# Mutating a nanobody against a PepSY domain-containing protein

The target is a PepSY domain-containing protein, possibly just one domain of it. The nanobody's site combines a helical stretch rich in charged side chains, strands bearing mostly small or hydrophobic ones, and adjoining loops.

Target sequence: MKKIMMMACALALIGAPVMAQNRNCAPRDAVVERLQSKYAEAVHARGLAANGTMLEVWGSNESGSWTVTITTPQGLTCLVASGQSFEDVEPEPIVNEGDPT

Starting nanobody: QVQLVETGGGLVQAGGSLRLSCAASGNISSFYDMGWYRQAPGKQRELVAAIRPFDVLYYADSVQGRFTISRDNAKNAVYLQMNSLTPEDTAVYFCNAERLTTTEEFSYQEYWGQGTQVTVSS

The two are predicted to dock like this:
């Protein structure tokens, strides 16, 4: 207990600089190459947030894997989510009058 | 400098099971992506299973439902439980670990074990 608490406090102090570096981030080219080469994922959707951050959804219909990335205006790309069972959903025509049934 | 050492390979009859272990000399919680590849004679190396960020598990279609990847951070190890083995699973199995970095010189760091032979007899 006491050793764990002391180590936790020390790890918290050291961990703060490590947490700030975030091991899930790298220059975009490095992240893209790994997603493409390892998981055969390609960009399926992209959006630009108001703060200049770009969100991208990567997916593979073959392997079913997917990844969500955020890229800062400085070009640093971080993975923020990933998963399996990727499904590329076809857009539905939604020009109806809004009748739910 | 990180070293990965695979153990648990060997000869097994079809329908049998093996458990591969990958011990790391470094702290595995620092790795972004850890997994197993395999390479059969005359074939390209293929990704078999991986533990992705947020503990998301990936499996190749050929092993889905038969193989289970897991990790034990306290033992600094990654495991591959292989069930219902067939001769087509015969290969050298490699442990792989990767880290991302924010510096351009070291955009990622990739580590490989030397491999362990798995042979499934019919």
């Amino acid at each position: 207990m006491k050793k764990i608490m002391m180590m936790a406090c020390a790890l918290a102090l050291i961990g703060a600089p490590v947490m700030a570096q975030n091991r899930n981030c790298a220059p975009r080219d490095a992240v893209v190459e790994r997603l493409q080469s390892k998981y055969a994922e390609a960009v399926h959707a992209r959006g630009l947030a108001a703060n200049g951050t770009m969100l991208e959804v990567w997916g593979s219909n073959e392997s079913g894997s997917w990844t969500v990335t955020i890229t800062t205006p400085q070009g640093l790309t971080c993975l923020v989510a990933s998963g399996q069972s990727f499904e590329d959903v076809e857009p539905e025509p939604i020009v109806n009058e809004g009748d739910p049934t | 400098q990180v070293q990965l050492v695979e153990t648990g390979g060997g000869l097994v009859q079809a329908g049998g099971s093996l458990r591969l272990s990958c011990a790391a000399s470094g702290n595995i919680s620092s790795f972004y992506d850890m997994g197993w590849y395999r390479q059969a004679p005359g074939k390209q190396r293929e990704l078999v299973a991986a533990i992705r960020p947020f503990d998301v598990l990936y499996y190749a279609d050929s092993v889905q439902g038969r193989f289970t990847i897991s990790r034990d951070n306290a033992k600094n190890a990654v495991y591959l439980q292989m069930n219902s083995l067939t001769p087509e699973d015969t290969a050298v199995y490699f442990c792989n670990a990767e880290r991302l970095t924010t510096t351009e010189e070291f955009s990622y760091q990739e580590y490989w074990g030397q491999g362990t032979q798995v042979t499934v007899s019919s």

Every structure here is a prediction, and each effect on binding is computed from the modelled interface rather than measured.

## Y58V and F106R

Together, these mutations give stronger predicted binding than the starting nanobody, and the mutant becomes the running best. In CDR2, Tyr58 lies against target Tyr39, Ser63 and Ser65, whereas the smaller valine meets target Gln84. Position 106 in CDR3 has no steady contact before or after.

Binder Phe54 also reaches target Ser82, and binder Glu110 forms a salt bridge with target Lys38, although some packing on target Lys38 and Leu79 is lost. Neither mutation can be credited alone.

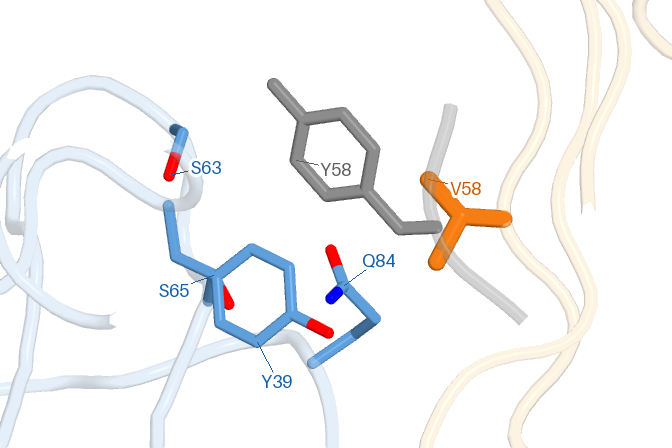
Y58V beside target Tyr39, Ser63, Ser65 and Gln84, with the old side chain gray, the new one orange and target residues blue. In every panel, a dashed line is a polar contact in that particular model; only those that persist from model to model count as bonds in the text.

## S29F

Predicted binding is far weaker with S29F. Ser29 in CDR1 has no steady target contact at this stage, yet the mutant cannot be docked with confidence. Lost contacts don't explain this; perhaps the loop cannot accommodate a bulky ring.

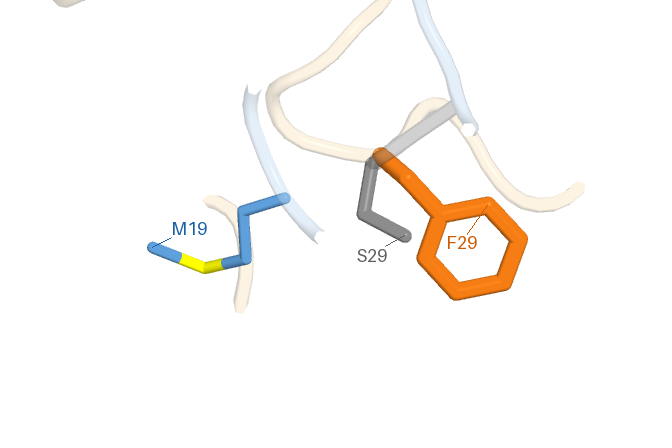
S29F shown with target Met19.

## V56A

V56A weakens predicted binding. Both valine and alanine at this CDR2 position touch target Gly83, and binder Tyr32 regains contact with target Leu79. Glycine has no side chain to offer a partner, so the branched valine probably fills the space over it better.

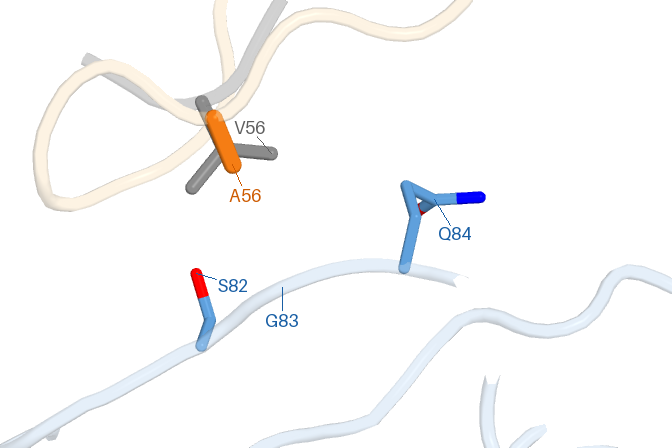
V56A near target Ser82, Gly83 and Gln84.

## F31L

The F31L mutant is predicted to bind much more weakly. Phe31 in CDR1 has no steady partner, while leucine touches target Asn22 and makes a backbone hydrogen bond to target Asn24.

The pose shifts, however. Binder Arg52 gains polar contacts with target Glu41 and Thr67, but binder Pro53, Val58 and Glu98 stop packing against target Leu79, Gln84 and Arg34, respectively. Phe31 may help shape its loop and so set the angle of approach.

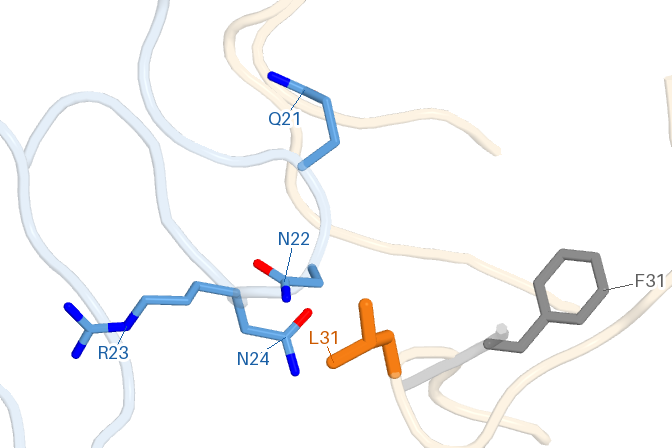
F31L with target Gln21 through Asn24, the old binder laid onto the new pose.

## L100F

L100F strengthens predicted binding and joins the running best. Leu100 in CDR3 rests on target Asn24, Cys25 and Ala26. Phenylalanine keeps those contacts and extends to target Val31, suggesting that the larger ring covers hydrophobic surface on the helix that leucine misses.

Binder Ser107 also meets target Pro27, while framework Arg71 comes close to target Arg23, a potentially repulsive pairing.

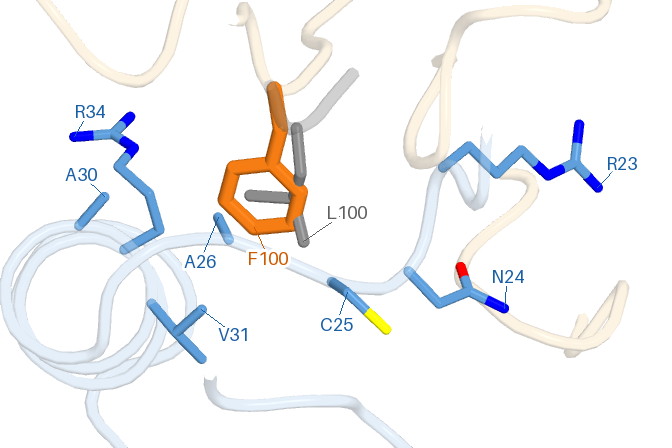
L100F among target Asn24, Cys25, Ala26, Ala30 and Val31.

## Y108R

With Y108R, predicted binding becomes far weaker. Tyr108 in CDR3 packs against and hydrogen-bonds to both Glu33 and Arg34 on the target helix. Arginine still touches target Arg34, but loses the hydrogen bonds and puts positive charge beside positive charge. The salt bridge from binder Glu110 to target Lys38 also goes, which may add to the cost of losing the ring.

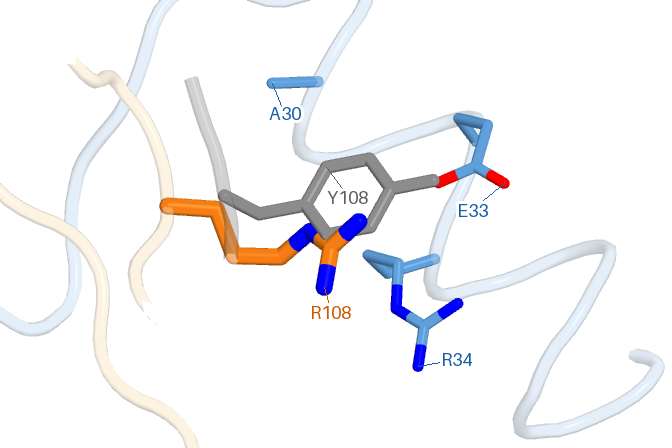
Y108R facing target Ala30, Glu33 and Arg34.

## Y108K

Y108K also leaves predicted binding much weaker. No reliable pose emerges, so there are no new contacts to inspect. A flexible, positive lysine is presumably a poor substitute for tyrosine's flat ring and hydroxyl against target Glu33 and Arg34.

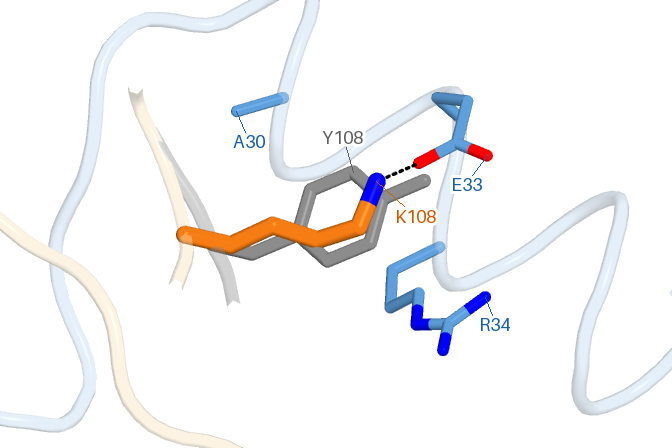
Y108K with target Ala30, Glu33 and Arg34.

## R52H

Modelled binding weakens sharply with R52H. Arg52 in CDR2 lies against target Tyr39, and so does histidine. The differences are elsewhere: binder Asp33 stops packing against that tyrosine, and CDR3 contacts rearrange, with binder Phe100 replacing Glu98 in packing against target Arg34. Arginine's reach may help organize this region, but the contacts don't fully explain so large a loss.

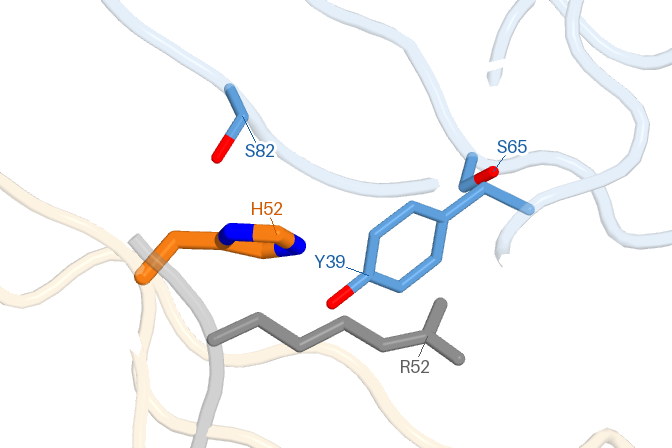
R52H alongside target Tyr39, Ser65 and Ser82.

## R52I and F100Y

This pair yields far weaker predicted binding. In the running best, Arg52 contacts target Tyr39 and Phe100 lies between target Asn24 and Val31; the mutant has no trustworthy pose. Isoleucine removes length and charge, while tyrosine adds a hydroxyl near a largely nonpolar patch. Either or both could be responsible.

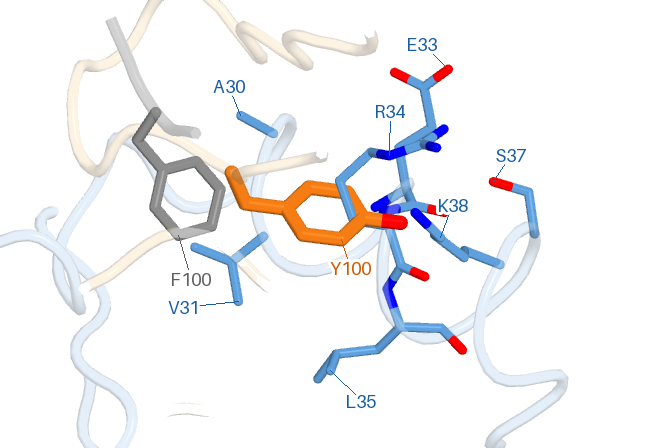
F100Y laid onto the earlier design's pose, with target residues including Ala30, Val31, Arg34 and Lys38.

## S29N

S29N greatly weakens predicted binding. In the current running best, Ser29 makes a backbone hydrogen bond to target Arg23, which asparagine loses. The pose shifts, bringing binder Phe31 onto target Arg23 and Asn24 while binder Pro53 and Val58 leave target Leu79 and Gln84. Taken with S29F, this suggests that CDR1 needs a small residue here.

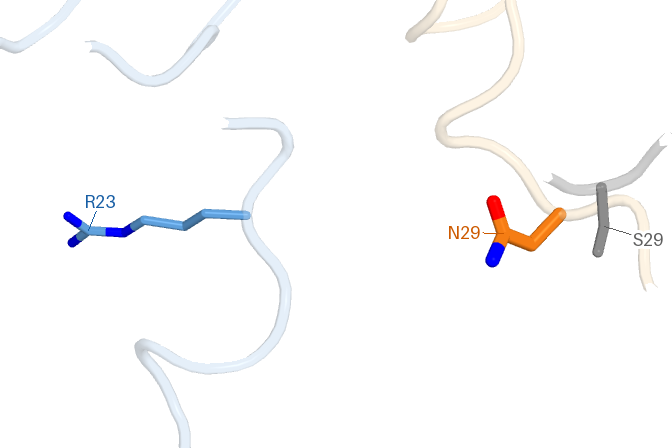
S29N next to target Arg23.

## F54A and V58S

Predicted binding is much weaker for this double mutant. Phe54 in CDR2 ordinarily spans the target strand from Leu79 to Ser82, and binder Val58 touches target Gln84. With both trimmed, the nanobody cannot be placed confidently. Losing the ring's broad contact is a plausible cause, though it cannot be separated from the effect of V58S.

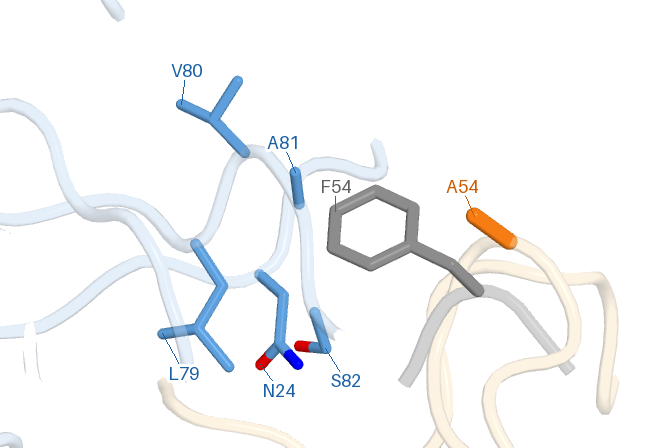
F54A with target Asn24 and Leu79 through Ser82.

## F100P

The F100P mutant has weaker predicted binding. Proline keeps phenylalanine's contacts with target Asn24 and Cys25 and adds Leu79, but no longer reaches target Ala26 or Val31. The pose shifts too, costing binder Ser29 its hydrogen bond and binder Pro53 its packing. Proline's short reach and constrained backbone may both contribute.

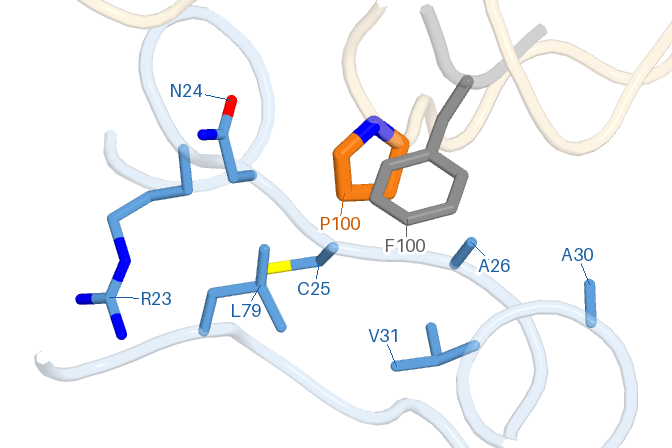
F100P amid target Asn24, Cys25, Ala26, Val31 and Leu79.

## Y108E

Y108E makes predicted binding far weaker. Tyrosine's contacts with target Glu33 and Arg34 give way to a model with no dependable pose. Glutamate could in principle pair with the arginine, but would also sit near the target's glutamate. Since both positive and negative replacements do badly, the tyrosine itself seems to matter more than a choice of charge.

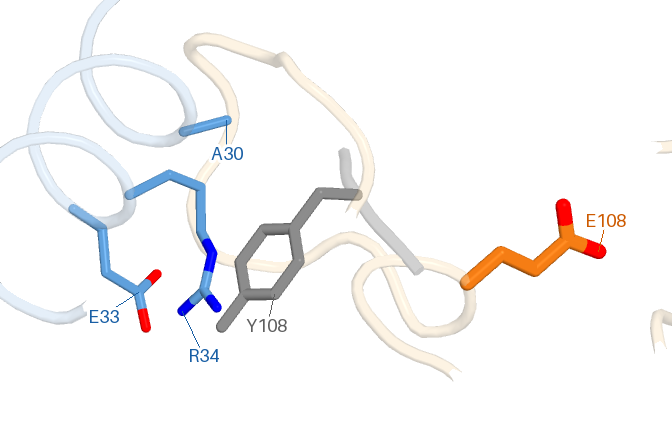
Y108E laid onto the earlier design's pose, beside target Ala30, Glu33 and Arg34.

## S107G

Predicted binding is stronger with S107G, which is carried forward. Ser107 in CDR3 rests on target Pro27, whereas glycine only grazes target Ala30. Binder Glu98 moves its packing from target Arg34 to Lys38, binder Phe100 leaves target Asn24, and binder Tyr108 loses its hydrogen bond to target Glu33.

These contacts don't account for the gain. Glycine's backbone freedom may let the loop settle with less strain.

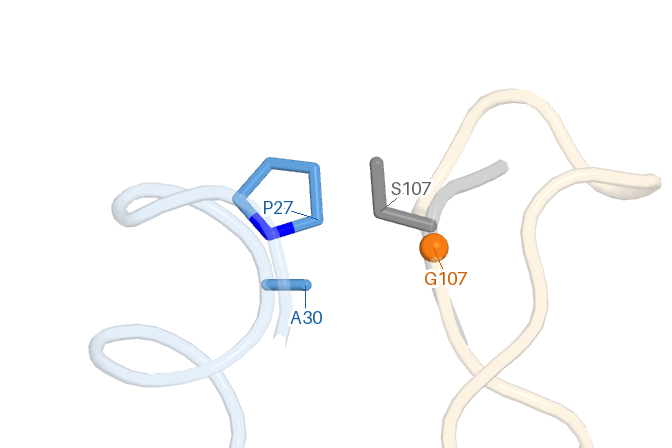
S107G near target Pro27 and Ala30.

## Y108R with Gly107 in place

On the new running best, Y108R again gives much weaker predicted binding. This time arginine forms a salt bridge with target Glu33, but it remains close to the positive target Arg34 and lacks tyrosine's hydrogen bond to it. Binder Glu98 also stops packing against target Lys38. The new salt bridge apparently cannot replace what tyrosine provides.

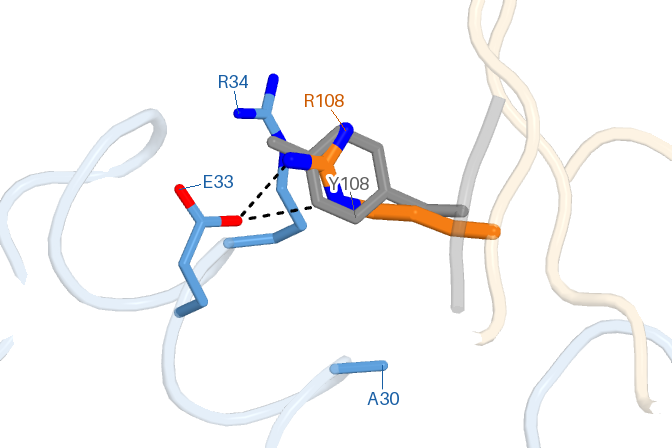
Y108R shown against target Ala30, Glu33 and Arg34.

## V56A and R106S

Combining V56A with R106S weakens predicted binding greatly. Binder Val56 sits against target Gly83, while alanine only skims target Ser82 and Gly83. Binder position 106 hardly reaches target Ala30 as either arginine or serine, though the packing of binder Glu98 and Phe100 rearranges. V56A is unfavorable alone and probably contributes, but the background has changed since that mutant, so the larger loss cannot be assigned to R106S.

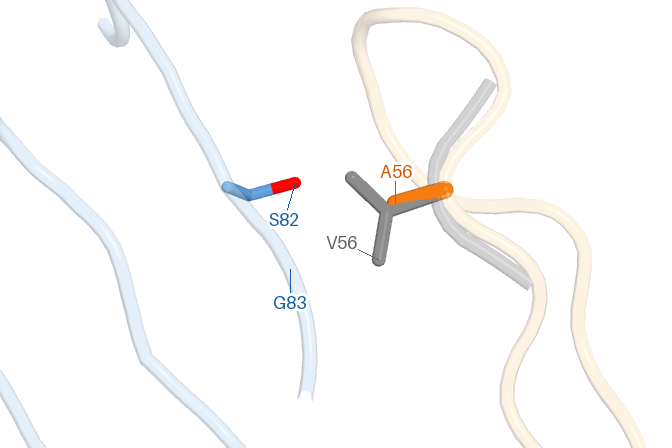
V56A with target Ser82 and Gly83, the old binder laid onto the new pose.

## The resulting design and what the target favors

The overall best carries Y58V, L100F, F106R and S107G. Its interface is modelled with confidence, and its predicted binding is far stronger than the starting nanobody's.

Final sequence: QVQLVETGGGLVQAGGSLRLSCAASGNISSFYDMGWYRQAPGKQRELVAAIRPFDVLVYADSVQGRFTISRDNAKNAVYLQMNSLTPEDTAVYFCNAERFTTTEERGYQEYWGQGTQVTVSS

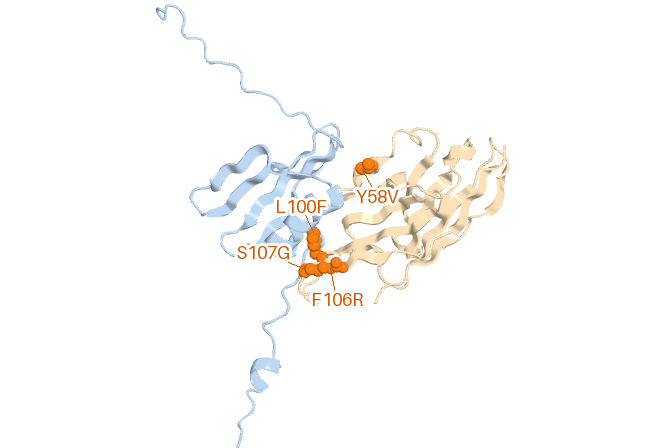
The whole final complex, with the target pale blue, the binder pale orange and side chains that differ from the start as orange spheres.

Along the target's Leu79 to Gln84 stretch, the predictions favor nonpolar coverage from binder Pro53, Phe54, Val56 and Val58. On the helix, they favor aromatic rings: binder Phe100 against target Ala30 and Val31, and binder Tyr108 against target Glu33 and Arg34. Binder Arg52 is preferred over histidine beside target Tyr39.

The target's positive charges are met by acidic side chains. Binder Glu98 and Glu110 bridge to target Arg34 and Lys38, and binder Asp33 and the neutral Asn96 also engage that lysine, although no mutant tests these positions directly.

The predictions also favor small residues at binder positions 29 and 107, serine and glycine respectively, and keeping Phe31 despite its lack of steady contact. They disfavor a charge at binder position 108, proline at 100 and trimming Val56, as well as mutations that gain new contacts while pulling binder Pro53 off the target strand.